Engineer: The target is a bacterial CheW-like domain-containing protein. The site is mostly strands, with a short helical stretch and some loop residues, and the binder is a nanobody.

Target sequence: MSQNENTAEDPMLQWVTYQLEDEFYGINVMQVQEVLRLMEIAPVPGAPSYVLGIINVRGNVVTVIDTRARFGLSTKEPDESSRIVIVEVSGHVIGMLVDSVAEVVYLRQSEIDTAPNISDDSSRFIQGVCNREKYLLILVDVNKLLNDEEISDINEL

Starting nanobody: EVQLVESGGGLVQAGGSLGLSCSASGLTSRIYAMGWYRQAPGKQREFVARIGLGGITSYADTVKGRFTISRDNAKNTVYLQMNSLKPEDTAVYYCSSRTFSDEIYWGQGTLVTVSS

A model of the two together, with the target as the first chain:
């Protein structure tokens, strides 16, 4: 009996889109707990350079990272468009400061192309790309954004 | 740019159950959160329940344990299951949506009447 190659199981996944500089990135919506307006971030002395500090979300302390810094981009003073995307990374909750959050997009797996082969550390969290009509969407696996040691260090703050 | 249509309202006896739904149309990709508010006669509109991305829910204390909000993102539809209804739950129920740019849209409302 031959296997049926029917792709009726080409699932549609949802991606929260956010902006850093002139580029657009996507995070699987299942990894996003919420998106917050900018709020005061309490600095933590001695924290890694990509850590902005901590915030209080309904009584829980959440570490906020500078996503531009983590991606190796120029830093920017936050403004009213800035958002803190609360994500779960390997069972831990962190905040990602981003320039803006605009929409949820729906993509089938078949619409996602392989990222260009990039072997350096700054691109290992990219899991694919999708050509949108007006921009390229870069899909990020947030589980690869921080390594196990970095996650452990953040959780001790 | 977002239109909301509620359905499911009606008359129900105290202790009964009723399900509401709200369909969103238009620029639905911009919707961050959907929810329900209600307004009883002579009272201000009050928060009932909200569901955001990733399924994070919030409830007013007066409905916790009795009401359940859920969302079908593919259909841009939010549901409110109301159990153990009380006469105090009588109100016009409004669907709401909030976008990533903090725009708030409202439905026309659907009347729920809980009789003793």
């Amino acid at each position: 009996m031959s296997q049926n190659e029917n792709t009726a199981e080409d699932p549609m996944l949802q991606w929260v889109t956010y902006q850093l500089e002139d580029e657009f990135y996507g995070i699987n919506v299942m990894q996003v707990q919420e998106v917050l307006r900018l709020m005061e971030i309490a600095p933590v002395p001695g924290a890694p350079s990509y850590v902005l500090g901590i915030i209080n979300v309904r009584g829980n302390v959440v570490t906020v990272i500078d996503t531009r810094a983590r991606f190796g981009l120029s830093t920017k003073e936050p403004d009213e468009s800035s958002r803190i995307v609360i994500v779960e990374v390997s069972g831990h909750v962190i905040g990602m400061l981003v320039d803006s959050v605009a929409e949820v997009v729906y993509l089938r797996q078949s619409e996602i192309d392989t990222a260009p082969n990039i072997s350096d550390d700054s691109s290992r969290f990219i899991q694919g790309v999708c050509n949108r009509e007006k921009y390229l969407l870069i899909l990020v696996d947030v589980n690869k954004l921080l390594n196990d040691e970095e996650i452990s260090d953040i959780n001790e703050l | 740019e977002v239109q909301l249509v509620e359905s499911g309202g009606g008359l129900v006896q105290a202790g009964g159950s009723l399900g509401l739904s709200c369909s969103a149309s238009g620029l639905t990709s911009r919707i961050y959160a959907m929810g329900w508010y209600r307004q009883a006669p002579g009272k201000q509109r009050e928060f009932v329940a909200r569901i955001g991305l990733g399924g994070i829910t919030s409830y007013a204390d007066t409905v916790k344990g009795r009401f359940t909000i859920s969302r079908d993102n593919a259909k841009n539809t939010v549901y409110l299951q109301m159990n153990s209804l009380k006469p105090e739950d009588t109100a016009v129920y409004y669907c709401s949506s909030r976008t990533f740019s903090d725009e708030i849209y409202w439905g026309q409302g659907t009347l729920v009447t809980v009789s003793s």

Analyst: Every structure and change in binding here is a prediction, not a measurement. Numbering is sequential along each chain, with no antibody scheme. Each design is built on and compared with the best so far, the template.

Engineer: What do R30K in CDR1 and F100R in CDR3 do together?

Analyst: The pair is computed to be unfavorable, and no reliable pose emerges. Binder Arg30 only grazes the target, whereas Phe100 lies against target Val35 and the stretch from Val101 to Val104. A charge probably suits that largely nonpolar patch poorly, though neither mutation is isolated.

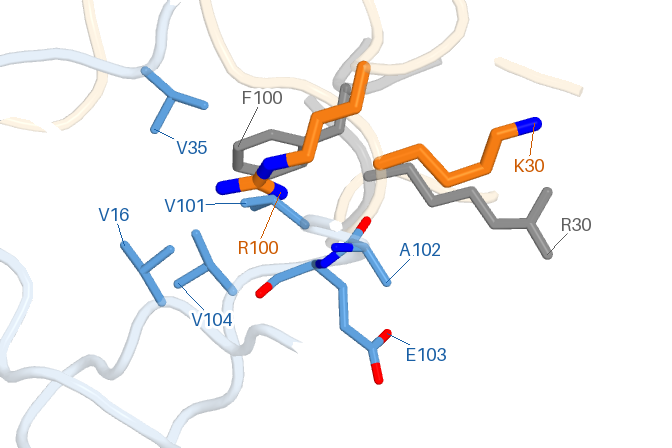
F100R and R30K on the template's pose, old side chains gray and new orange, with target residues including Val35 and Val104 in blue. In every panel, a dashed line is a polar contact in that particular model; only those that persist from model to model count as bonds in the text.

Engineer: And D102Y, in CDR3?

Analyst: It is computed to be unfavorable. Binder Asp102 forms salt bridges with target Arg37 and Arg83, which neutral tyrosine cannot replace. That may be the cost, but the new pose is uncertain.

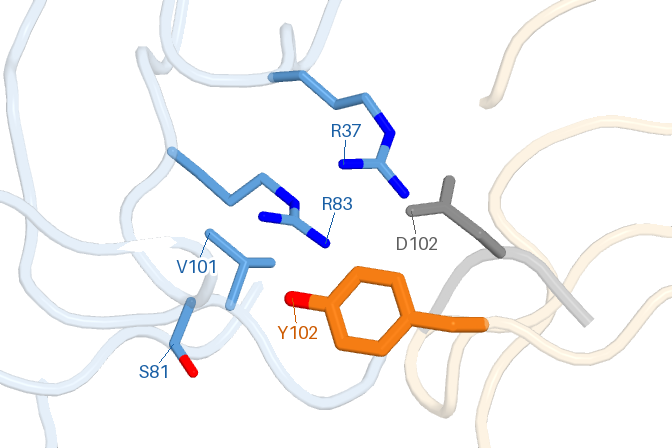
D102Y on the template's pose, near target Arg37 and Arg83.

Engineer: What about D102P?

Analyst: Proline, too, is computed to be unfavorable, with no dependable pose. It constrains the backbone, but the likely problem shared with tyrosine is the missing negative charge beside the target's arginines.

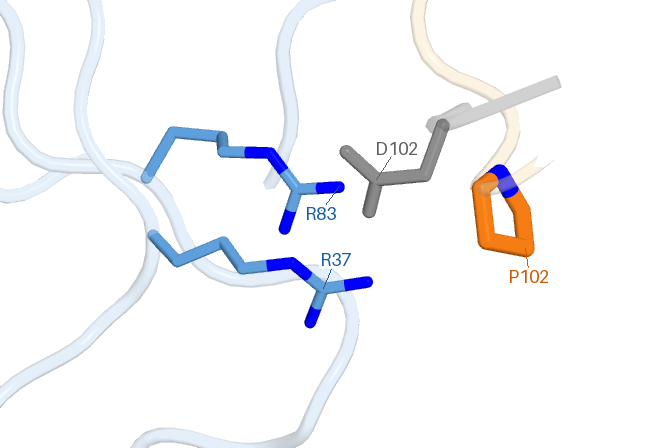
D102P on the template's pose, beside target Arg37 and Arg83.

Engineer: How does S101W fare, next door?

Analyst: This design is computed to be unfavorable. Binder Ser101 only brushes target Arg83, and the mutant cannot be placed reliably, so the contacts leave the result unexplained.

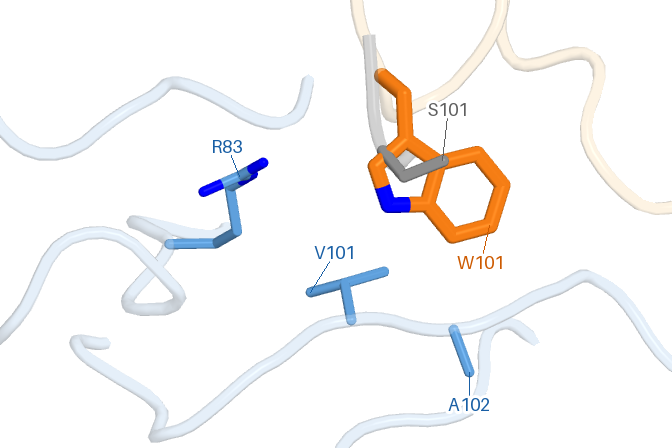
S101W with target Arg83, Val101 and Ala102.

Engineer: What about Y32N in CDR1 with G54S in CDR2?

Analyst: Together they are computed to be strongly favorable, and both enter the template. Binder Asn32 keeps tyrosine's hydrogen bond to the target's Val35 backbone, without the ring's packing. Where binder Gly54 hardly reaches the target, Ser54 rests against target Met30 and hydrogen-bonds to the Val32 backbone. That may outweigh lost packing elsewhere, on target Val29 and Ala102, but neither mutation can take sole credit.

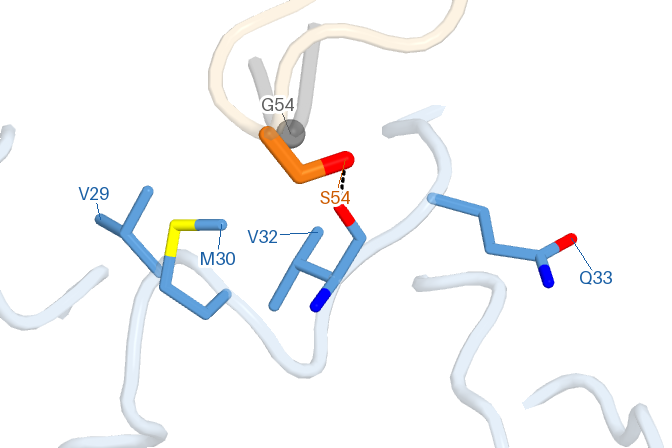
G54S with target Val29, Met30, Val32 and Gln33.

Engineer: What does L53G do in CDR2?

Analyst: It is computed to be strongly unfavorable. Binder Leu53 contacts target Val104, while the glycine design has no trustworthy pose. Removing a hydrophobic side chain and loosening the loop could both contribute.

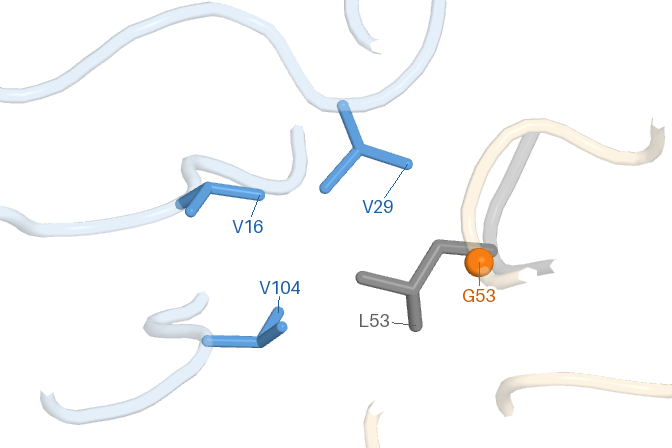
L53G on the template's pose, near target Val16, Val29 and Val104.

Engineer: And S54F?

Analyst: That mutation is computed to be unfavorable. The ring touches target Val16, Val29 and Val32 through Glu34, but serine's hydrogen bond and Met30 contact disappear. Binder Ile56 trades target Gln33 for Arg58, and binder Leu53 and Asn73 lose contacts with target Val104 and Tyr106, respectively. The added packing apparently fails to repay those losses.

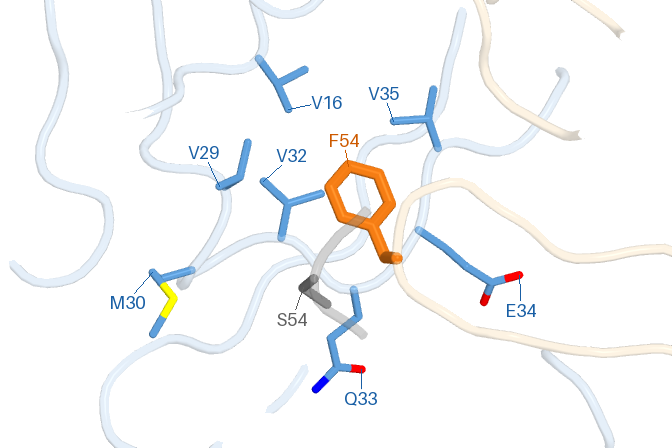
S54F among target Val16, Val29, Val32, Gln33 and Glu34.

Engineer: How about S29I in CDR1 with S54A?

Analyst: The combination is computed to be strongly unfavorable, leaving the pose unresolved. Binder Ser29 hydrogen-bonds to target Glu103, and binder Ser54 to the target's Val32 backbone. Both replacements lack a hydroxyl, so either could be responsible.

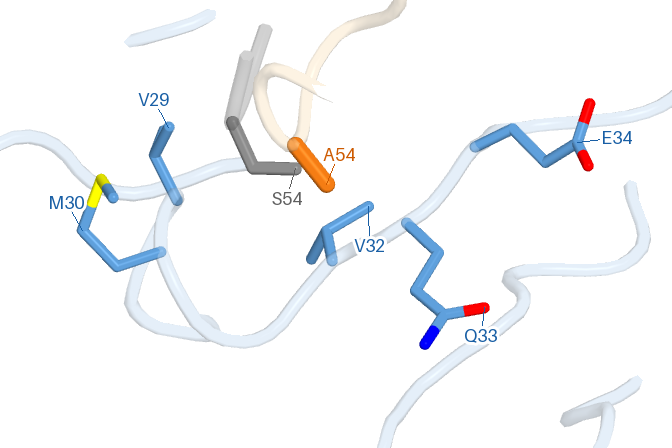
S54A on the template's pose, near target Met30 and Val32.

Engineer: What happens with S54Y and D102P?

Analyst: These are computed to be strongly unfavorable, with no reliable placement. Tyrosine may crowd serine's spot by target Met30 and Val32, while proline cannot keep the salt bridge to target Arg37. D102P alone is unfavorable on the earlier template, but its share here is unknown.

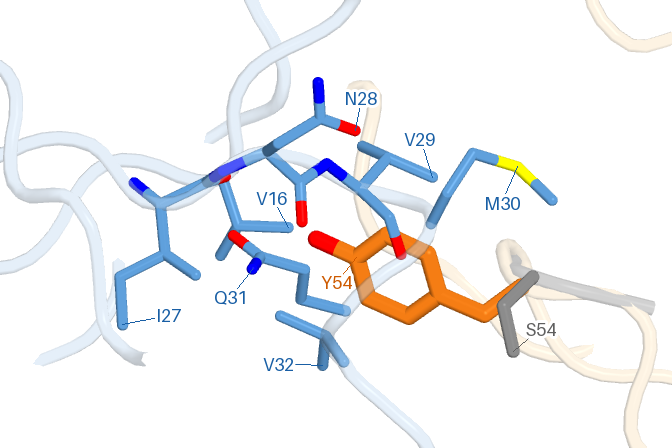
S54Y on the template's pose, near target Val29, Met30 and Val32.

Engineer: And R30Y with N32L, both in CDR1?

Analyst: This pair is computed to be strongly unfavorable. Binder Arg30 just skims target Ala102, whereas binder Asn32 hydrogen-bonds to the target's Val35 backbone. Leucine's side chain cannot do that, making it a suspect, though the pose is uncertain and tyrosine may contribute.

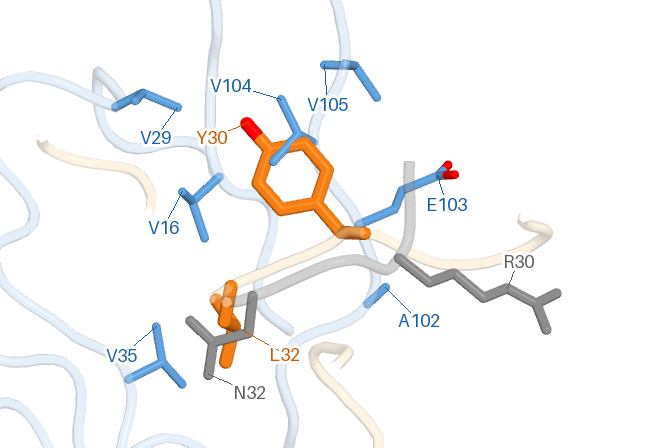
R30Y and N32L on the template's pose, near target Val35 and Ala102.

Engineer: How does I56T fare in CDR2?

Analyst: It is computed to be favorable and joins the template. Threonine, smaller and more polar, sits against target Gln33 as isoleucine does. Elsewhere, binder Asn32 gains packing against target Val35, binder Leu53 leaves target Val104, and binder Arg50 meets target Arg58 despite their like charges. These mixed changes offer no clear explanation.

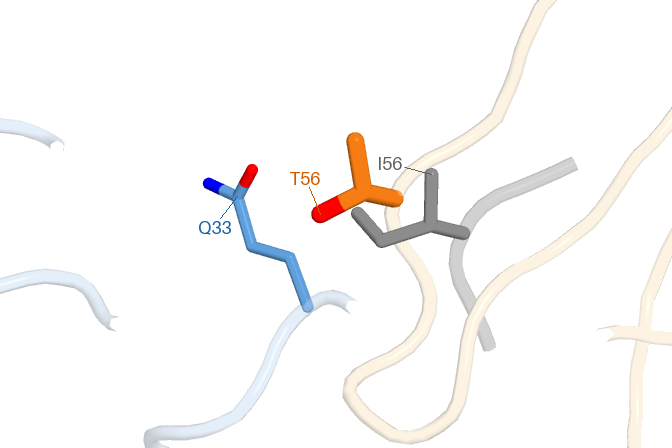
I56T beside target Gln33.

Engineer: What about S54V?

Analyst: Valine is computed to be strongly unfavorable. It touches target Val29, Val32 and Gln33, but loses the Met30 contact and the hydrogen bonds that serine's side chain and backbone now make to Val32. Other contacts shift too, including a regained salt bridge from binder Asp102 to target Arg83. As with phenylalanine, nonpolar packing seems a poor substitute for serine's bonding.

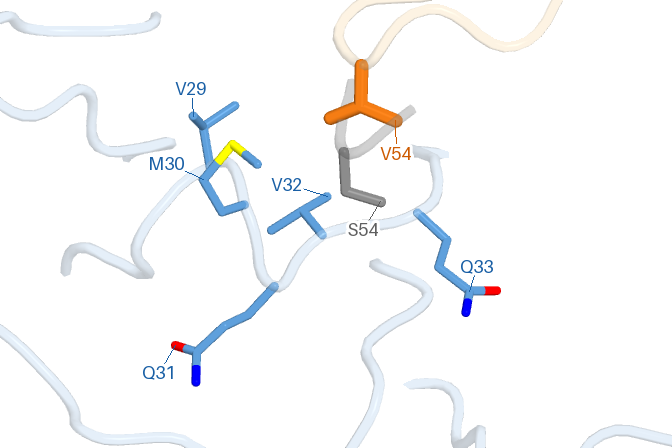
S54V with target Val29 through Gln33.

Engineer: And S58D, in CDR2?

Analyst: This one is computed to be favorable and is carried forward. Binder Ser58 has no lasting target contact, whereas Asp58 forms a salt bridge with the target's Arg58. The new negative charge may also ease repulsion between that arginine and binder Arg50.

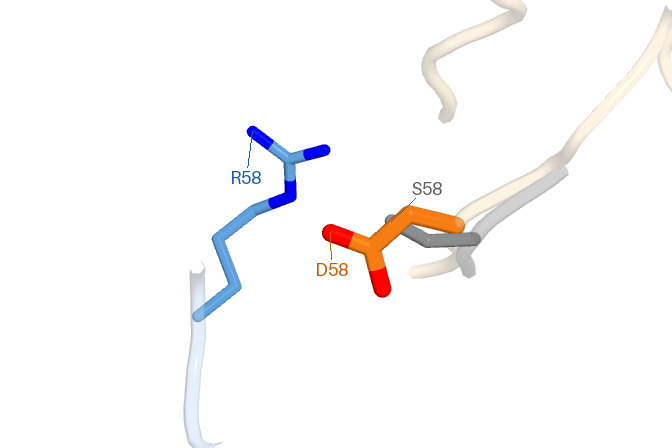
Binder S58D beside target Arg58.

Engineer: What do R98L and F100R do in CDR3?

Analyst: They are computed to be strongly unfavorable, and no convincing pose results. Binder Arg98 forms a salt bridge with target Glu34 and a hydrogen bond to the Val35 backbone, while binder Phe100 covers a valine-rich patch. The design plausibly mismatches both sites, though the effects cannot be separated.

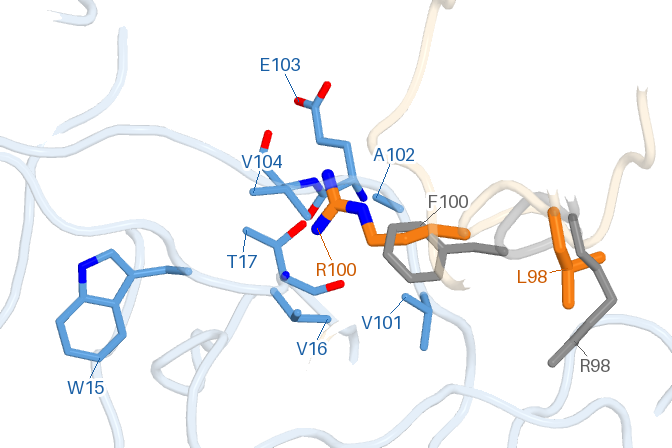
F100R and R98L on the template's pose, near target Val16, Val101 and Val104.

Engineer: How about R98E alone?

Analyst: The charge reversal is computed to be strongly unfavorable. Binder Glu98 keeps neither of arginine's bonds and finds no stable partner, probably because target Glu34 repels it. Among other shifts, binder Leu53 regains target Val104 but loses its packing on target Val32 and its backbone bond with Gln33.

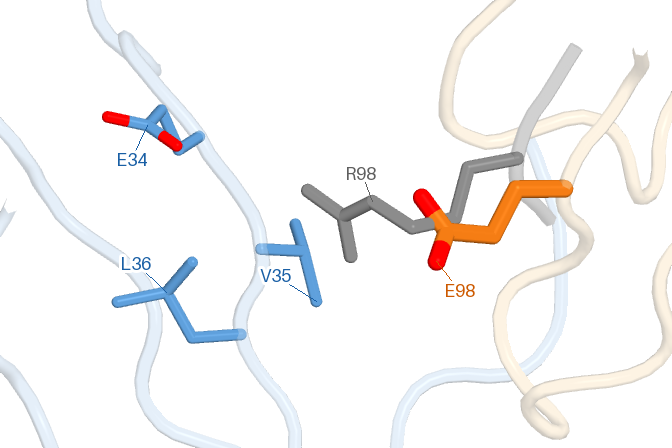
R98E with target Glu34, Val35 and Leu36.

Engineer: And S29L, in CDR1?

Analyst: It is computed to be strongly unfavorable. Binder Ser29 hydrogen-bonds to target Glu103 and pairs backbone to backbone with Val104, whereas leucine holds no steady contact. The pose shifts, and binder Leu53 and Ser101 lose backbone bonds too, suggesting that this serine helps position the whole nanobody.

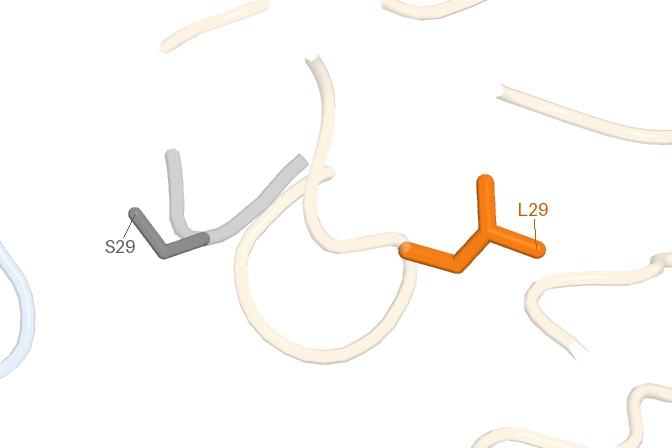
S29L, with the old binder laid onto the new pose and no target residue close enough to draw.

Engineer: Which design comes out best overall?

Analyst: The one carrying Y32N, G54S, I56T and S58D. Relative to the start it is computed to be strongly favorable, and its interface is confidently predicted.

Final nanobody: EVQLVESGGGLVQAGGSLGLSCSASGLTSRINAMGWYRQAPGKQREFVARIGLSGTTDYADTVKGRFTISRDNAKNTVYLQMNSLKPEDTAVYYCSSRTFSDEIYWGQGTLVTVSS

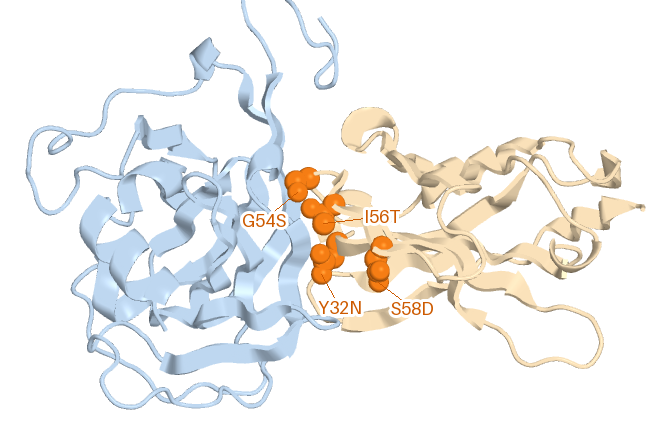
The whole final complex, target pale blue and binder pale orange, with side chains that differ from the start as orange spheres.

Engineer: So what does this target want from a binder?

Analyst: The predictions favor hydrogen bonds along the target's backbone from Val32 to Val35, supplied by binder Asn32, Ser54, Arg98 and the Leu53 backbone, plus a small polar Ser29 beside target Glu103 and Val104. They favor complementary charges, with binder Arg98, Asp102 and Asp58 facing target Glu34, Arg37 and Arg58, respectively. Threonine is preferred to isoleucine at binder position 56. Hydrophobic side chains appear to suit binder positions 53 and 100, against the target's valines, although Phe100 is never mutated alone.

They argue against replacing binder Ser29 or Ser54 with larger nonpolar residues, trimming Leu53 to glycine, putting tryptophan at 101, reversing the charge at 98 or removing it at 102. Here, extra nonpolar contact is not predicted to help when it displaces a well-placed hydrogen bond.